User: A histidine on a helix, beside an exposed strand, marks this site on BolA-like protein 3 from Diploscapter pachys. How does this nanobody meet it?

Target: MLSSGIRHFARSLCSAASKGEKLLESELRKGIEGIKHIKVEDVSGGCGASYAIQVEAASFKGLTKVQQHRRVTDTLGEHIKNIHAVTIVTKAV

Starting nanobody: QVQLVESGGGLVQVGGSLRLSCVVSGSISSRSALGWYRQAPGKRREMVADILGSNIFFYAGSVKGRFTISRDNAKKTSYLQMNNVKPEDTGVYYCRLDDRGAYWGQGTQVTVSS

This is the structural model for those sequences.
Amino acid sequence: MLSSGIRHFARSLCSAASKGEKLLESELRKGIEGIKHIKVEDVSGGCGASYAIQVEAASFKGLTKVQQHRRVTDTLGEHIKNIHAVTIVTKAV
Amino acid sequence: QVQLVESGGGLVQVGGSLRLSCVVSGSISSRSALGWYRQAPGKRREMVADILGSNIFFYAGSVKGRFTISRDNAKKTSYLQMNNVKPEDTGVYYCRLDDRGAYWGQGTQVTVSS
């Protein structure tokens, strides 16, 4: 059961995309105050391998982009450590 | 001693592409962040893209979908692929390393012309 073949079959067998998206969104809502807009999208065809995350929050006001990004990665913690790729966009609103 | 040297800047036409490179001398930890910032005349230096470790990517909203950051750990190099460039992308581009402190390159000029 090797990784090279799993990407093709995992796309057709993946049914957990909404669970991964909702898990990450739930963690972000718990750890970041003042969220005005949040989007968590599985961009790997539903396999939970890659996510695009957008967070716009009032609590980001006065923070540098580095500080905003750190708030996001600290909040997600171990949930994103083993994910193949995570792309994050933050905005202070 | 850690030093960062940018290259690949220059003149590029609107809608064109350009790839910037940043070579790091010295050790880089697996949890370091490598990034690109830019500064247009009269404006603050702003974050463009950043990669933390190997798998966490950050982009300014204004470049998302047009620019791609990557790193090659064997070459100790980060790249910024700039596609579909716009006049507002003009500025001095600085490489940044965040690894037990912040280190900056001297910058490379990118000029987008019509």

Model: All structures and outcomes here come from computation, with nothing measured experimentally. Numbering runs sequentially along each chain, without an antibody scheme. The nanobody's CDR2 pairs with the target's strand at Val86 to Ile88, while its framework Met47 rests against that histidine, His69, and the target's Lys65.

User: Take Phe57→Val. The nanobody's Phe57 lies against the target's Thr87 and shares backbone hydrogen bonds with Val86 and Ile88.

Model: Computed binding drops sharply, and no reliable pose emerges. Valine suits strands, but may be too short to cover Thr87.

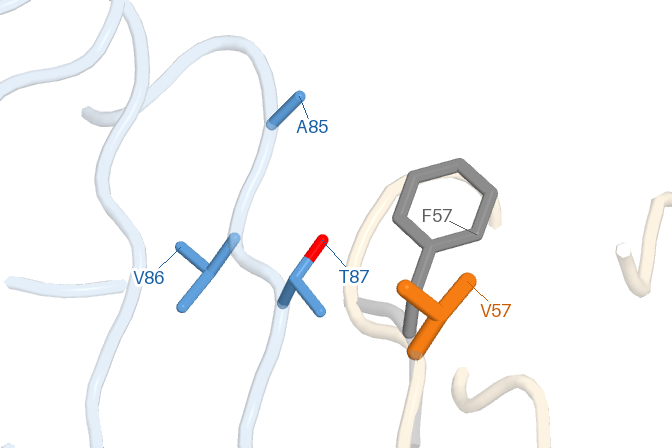
Phe57→Val near Ala85, Val86 and Thr87, with the old side chain gray, the new one orange and target residues blue. The close-ups each come from a single predicted structure, whose polar contacts are dashed; a bond that most other predictions lack is treated as absent in the text.

User: What about Asn55→Gln with Ile56→Val? Asn55 hydrogen-bonds to the target backbone at Ile80, Ile83 and Val86; Ile56 touches Thr73 and Ile80.

Model: The modelled interaction gets much weaker, with no dependable placement. Glutamine's extra length could misalign the amide, though neither mutation is isolated.

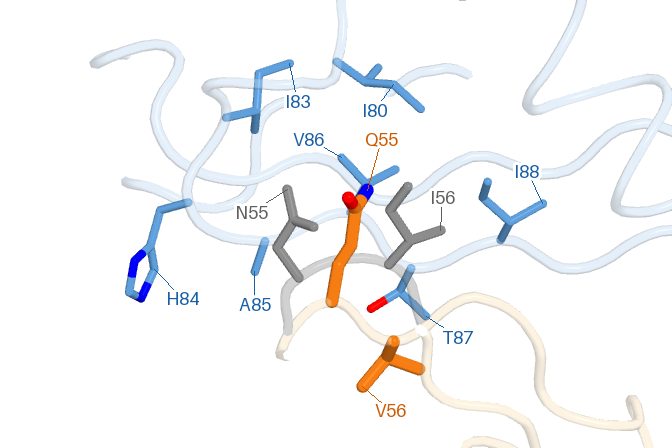
Asn55→Gln and Ile56→Val laid onto the baseline pose, near target Ile80 and Ile83 through Ile88.

User: And Ile56→Val with Phe57→Leu, changing the side chains against the target's Thr73, Ile80 and Thr87?

Model: Computed binding goes down. Val56 keeps its contacts and adds the target's Ile88. Leu57 retains the backbone bonds but loses its packing on Thr87, a possible cause.

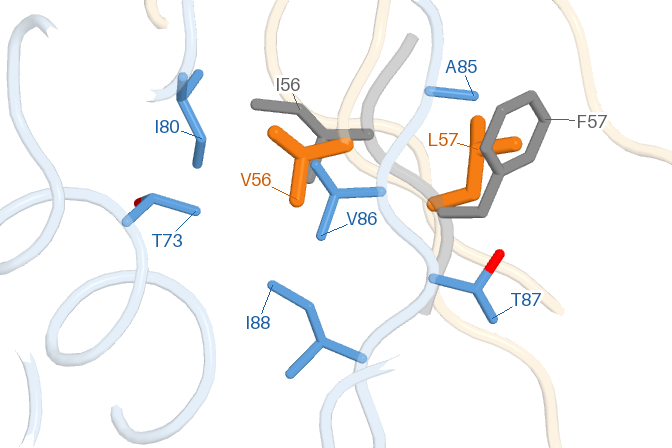
Ile56→Val and Phe57→Leu near target Thr73, Ile80 and Ala85 through Ile88.

User: Next, Leu52→Val with Phe58→Thr. Leu52 only grazes the target's Thr73, while Phe58 nestles against His69, Thr73 and Ile88.

Model: The modelled interaction is far weaker, and the pose is uncertain. Threonine probably leaves the space between the target's helix and strand underfilled, though Val52 may contribute.

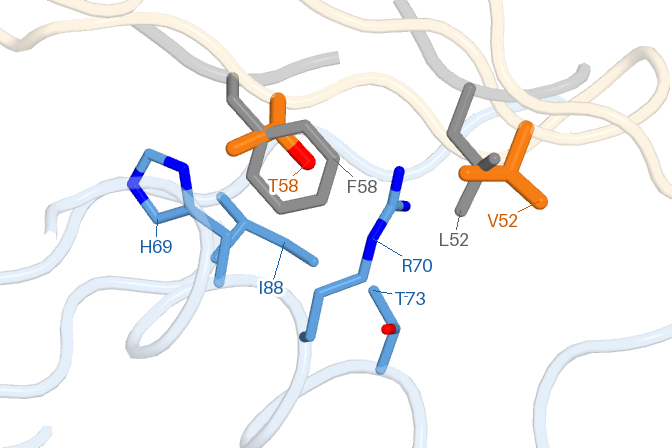
Leu52→Val and Phe58→Thr near target His69, Arg70, Thr73 and Ile88.

User: How about Asn55→Asp with Phe58→Tyr, altering the backbone-binding amide and the ring against His69?

Model: Computed binding falls steeply, leaving no trustworthy pose. Aspartate cannot donate side-chain hydrogen bonds to backbone carbonyls, and tyrosine's hydroxyl may crowd the site. Either could be responsible.

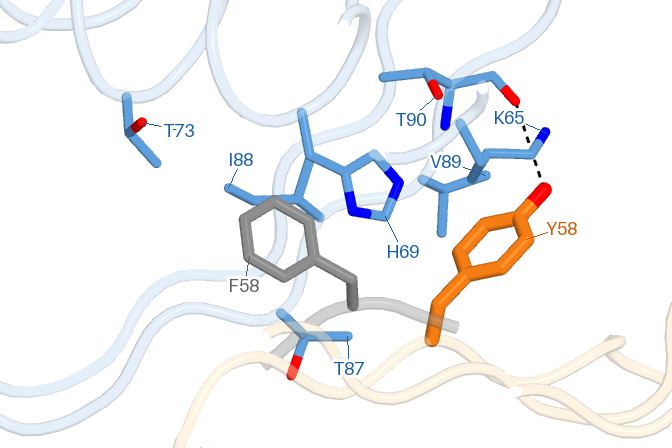
Phe58→Tyr among target Lys65, His69, Thr73 and Thr87 through Thr90.

User: What does Phe57→Leu do alone, replacing the ring on the target's Thr87?

Model: It weakens the modelled interaction. Again the backbone bonds survive while the Thr87 packing disappears, suggesting that strand pairing benefits from side-chain contact too.

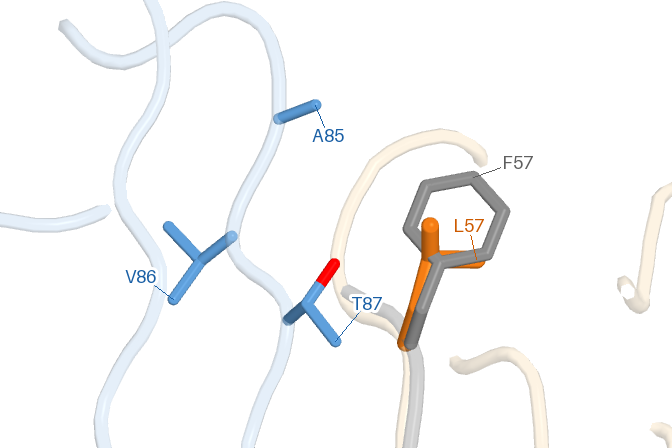
Phe57→Leu near target Ala85, Val86 and Thr87.

User: And Phe58→His, where phenylalanine meets the target's His69, Thr73 and Ile88?

Model: Computed binding goes far down, with no settled pose. This lone mutation suggests aromaticity is insufficient: a smaller, polar ring probably suits the surface by Ile88 poorly.

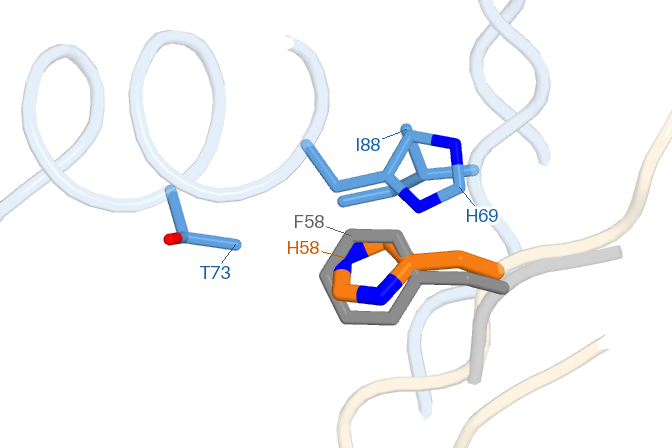
Phe58→His near target His69, Thr73 and Ile88.

User: Consider Phe58→Gln with Tyr59→Leu. Phe58 sits by His69; Tyr59 leans on the target's Thr87 and pairs with Ile88's backbone.

Model: A much weaker modelled interaction results, without reliable contacts. Losing the nonpolar ring at 58 could explain it, but this variant cannot separate the mutations.

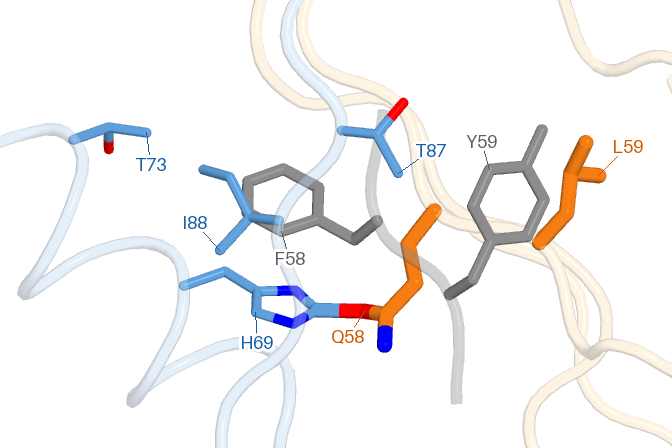
Phe58→Gln and Tyr59→Leu near target His69, Thr73, Thr87 and Ile88.

User: What of Ile56→Trp with Phe58→Ile? Both original residues touch the target's Thr73, with Ile80 and His69 on either side.

Model: Computed binding declines heavily, and placement is unresolved. Tryptophan may be too bulky, or branched isoleucine a poor substitute for a flat ring.

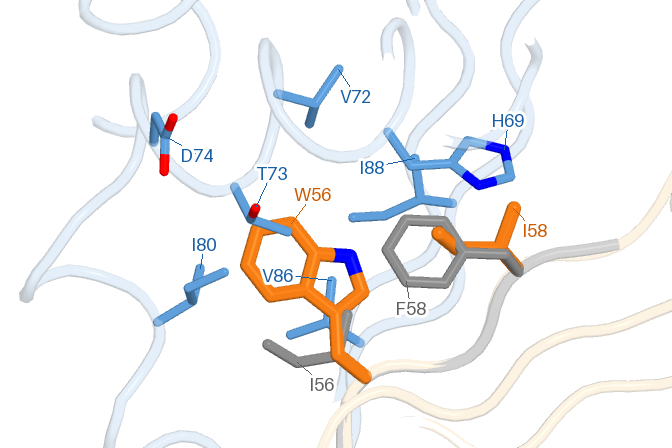
Ile56→Trp and Phe58→Ile laid onto the baseline pose, near target His69, Thr73, Ile80, Val86 and Ile88.

User: Then Phe57→Pro with Phe58→Arg, replacing the rings against the target's Thr87 and His69?

Model: The modelled interaction weakens greatly, with no credible pose. Proline lacks the backbone NH used in strand pairing, and arginine brings positive charge toward the target's Lys65 and Arg70. Both plausibly hurt.

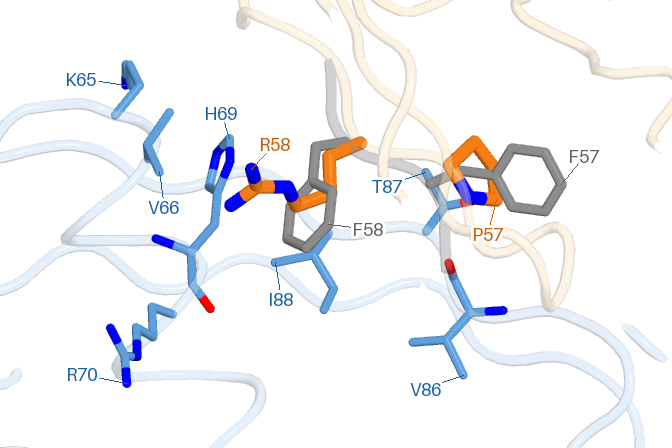
Phe57→Pro and Phe58→Arg laid onto the baseline pose, near target Lys65, Val66, His69, Arg70 and Val86 through Ile88.

User: How does Phe57→Met fare, at the position covering the target's Thr87?

Model: Computed binding goes up, and this becomes the baseline. Met57 keeps the backbone bonds and Thr87 packing, and also reaches the target's Ala85. Its long, flexible chain probably settles along the strand where valine and leucine cannot.

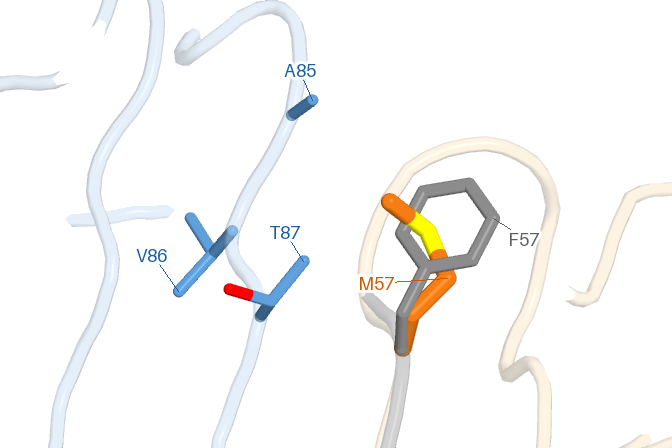
Phe57→Met near target Ala85, Val86 and Thr87.

User: Now Phe58→Leu with Asp98→Met. Phe58 contacts the target's His69, Thr73 and Ile88; Asp98, in CDR3, has no consistent contact.

Model: Against the new baseline, the modelled interaction is much weaker, and the pose is unreliable. Leucine may lack the ring's broad face, although Met98's share is unknown.

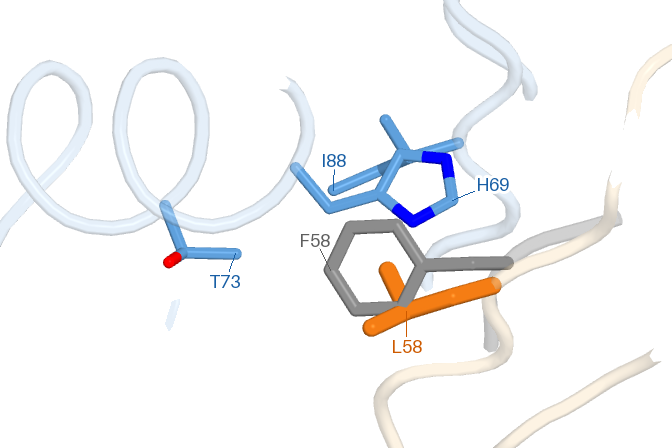
Phe58→Leu near target His69, Thr73 and Ile88.

User: And Ala33→Ser with Tyr59→Leu? Ala33, in CDR1, has no lasting target contact; Tyr59 meets Thr87 and the Ile88 backbone.

Model: The modelled interaction gets stronger, so both mutations join the baseline. Leu59 keeps tyrosine's contacts and Ser33 gains no steady ones, so contacts do not explain the improvement. Position 59 apparently can do without a ring.

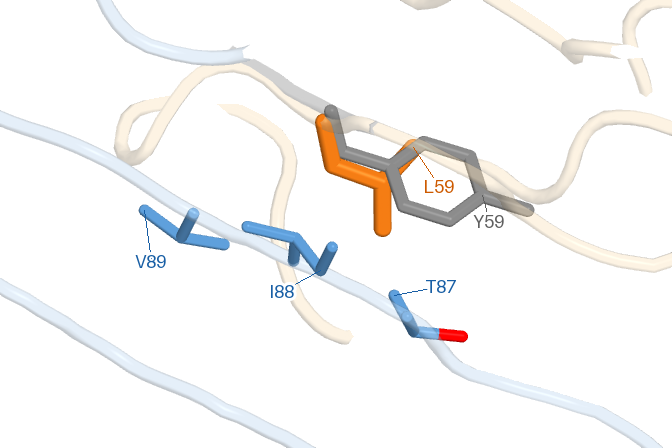
Tyr59→Leu near target Thr87, Ile88 and Val89.

User: What about Asp98→Arg with Ala102→Asp? Neither original CDR3 residue touches the target consistently.

Model: Computed binding rises, and both carry forward. Arg98 packs against the target's Val66, despite nearing the similarly charged Arg70; Asp102 makes no steady contact. The added packing may outweigh the repulsion, but neither mutation can be credited alone.

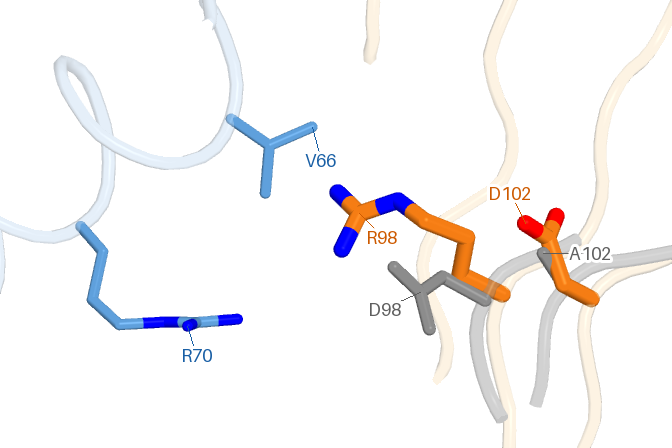
Asp98→Arg and Ala102→Asp with target Val66 and Arg70.

User: Take Phe58→Gln by itself, replacing the ring against the target's His69, Thr73 and Ile88.

Model: Computed binding drops a long way, and no convincing pose remains. Glutamine alone is enough for that, probably because a flexible polar chain cannot reproduce the ring's packing.

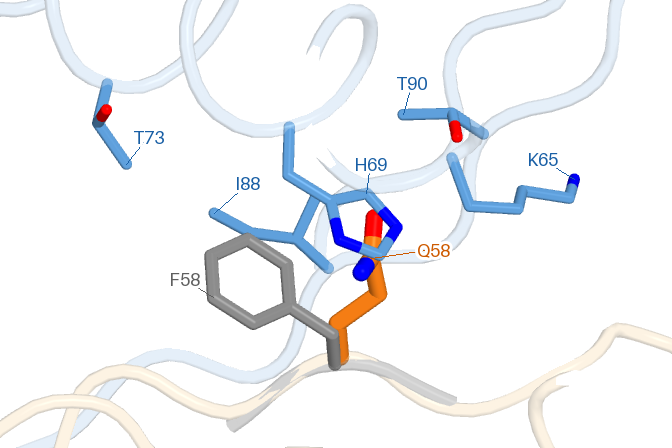
Phe58→Gln laid onto the baseline pose, near target Lys65, His69, Thr73, Ile88 and Thr90.

User: And Ser33→Tyr with Met57→Leu? Ser33 has no regular target contact; Met57 rests on Thr87 and pairs with Val86 and Ile88.

Model: The modelled interaction becomes far weaker, with the pose in doubt. Leu57 may again miss Thr87, and bulky Tyr33 could disturb the neighboring loops.

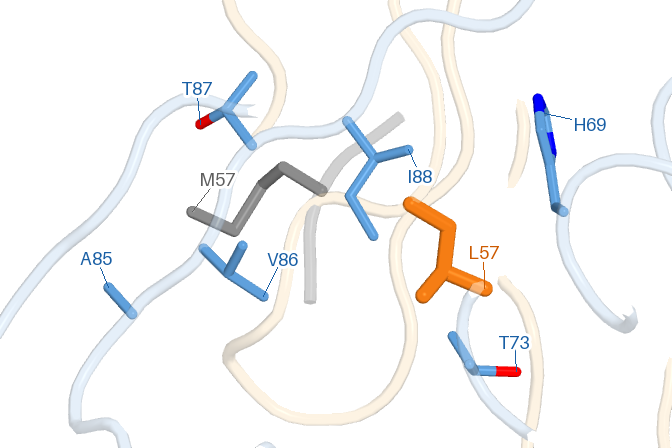
Met57→Leu laid onto the baseline pose, near target His69, Thr73 and Ala85 through Ile88.

User: Which design comes out best, and what does this target want?

Model: The best carries Ala33→Ser, Phe57→Met, Tyr59→Leu, Asp98→Arg and Ala102→Asp. Its computed binding is far above the start's, with a confidently modelled interface.

Final nanobody: QVQLVESGGGLVQVGGSLRLSCVVSGSISSRSSLGWYRQAPGKRREMVADILGSNIMFLAGSVKGRFTISRDNAKKTSYLQMNNVKPEDTGVYYCRLRDRGDYWGQGTQVTVSS

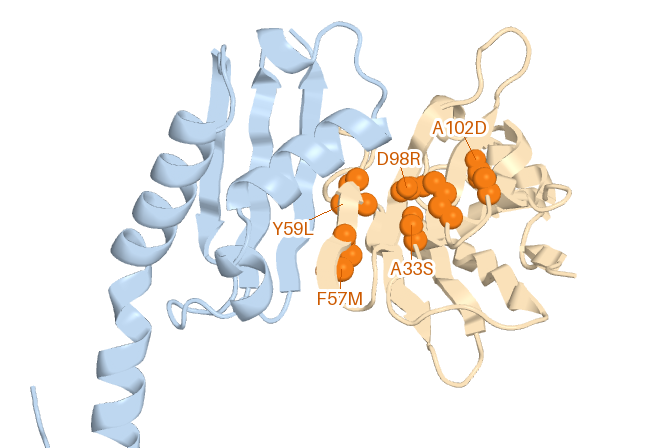
The whole final complex, with the target pale blue, the nanobody pale orange and mutated side chains as orange spheres.

The predictions favor a CDR2 whose backbone pairs with the target's Val86 and Ile88, with phenylalanine at nanobody position 58 against His69, Thr73 and Ile88. Every variant replacing that ring fares much worse. Position 57 suits a side chain that covers Thr87, with methionine preferred, and leucine serves at 59.

The favored design also keeps Asn55, now bonding to the target backbone at Ile83, His84 and Val86, and hydrophobic Ile56 against Ile80 and Val86. Around this core, the nanobody's Met47 meets Lys65 and His69, its Lys64 bonds to Gln54 and touches Val89, and its Arg98 reaches Val66.

The predictions argue against valine or leucine at 57 and polar replacements at 58. Less certainly, since these mutations appear only in pairs, they disfavor proline at 57, glutamine or aspartate at 55, and large aromatics at 33 or 56.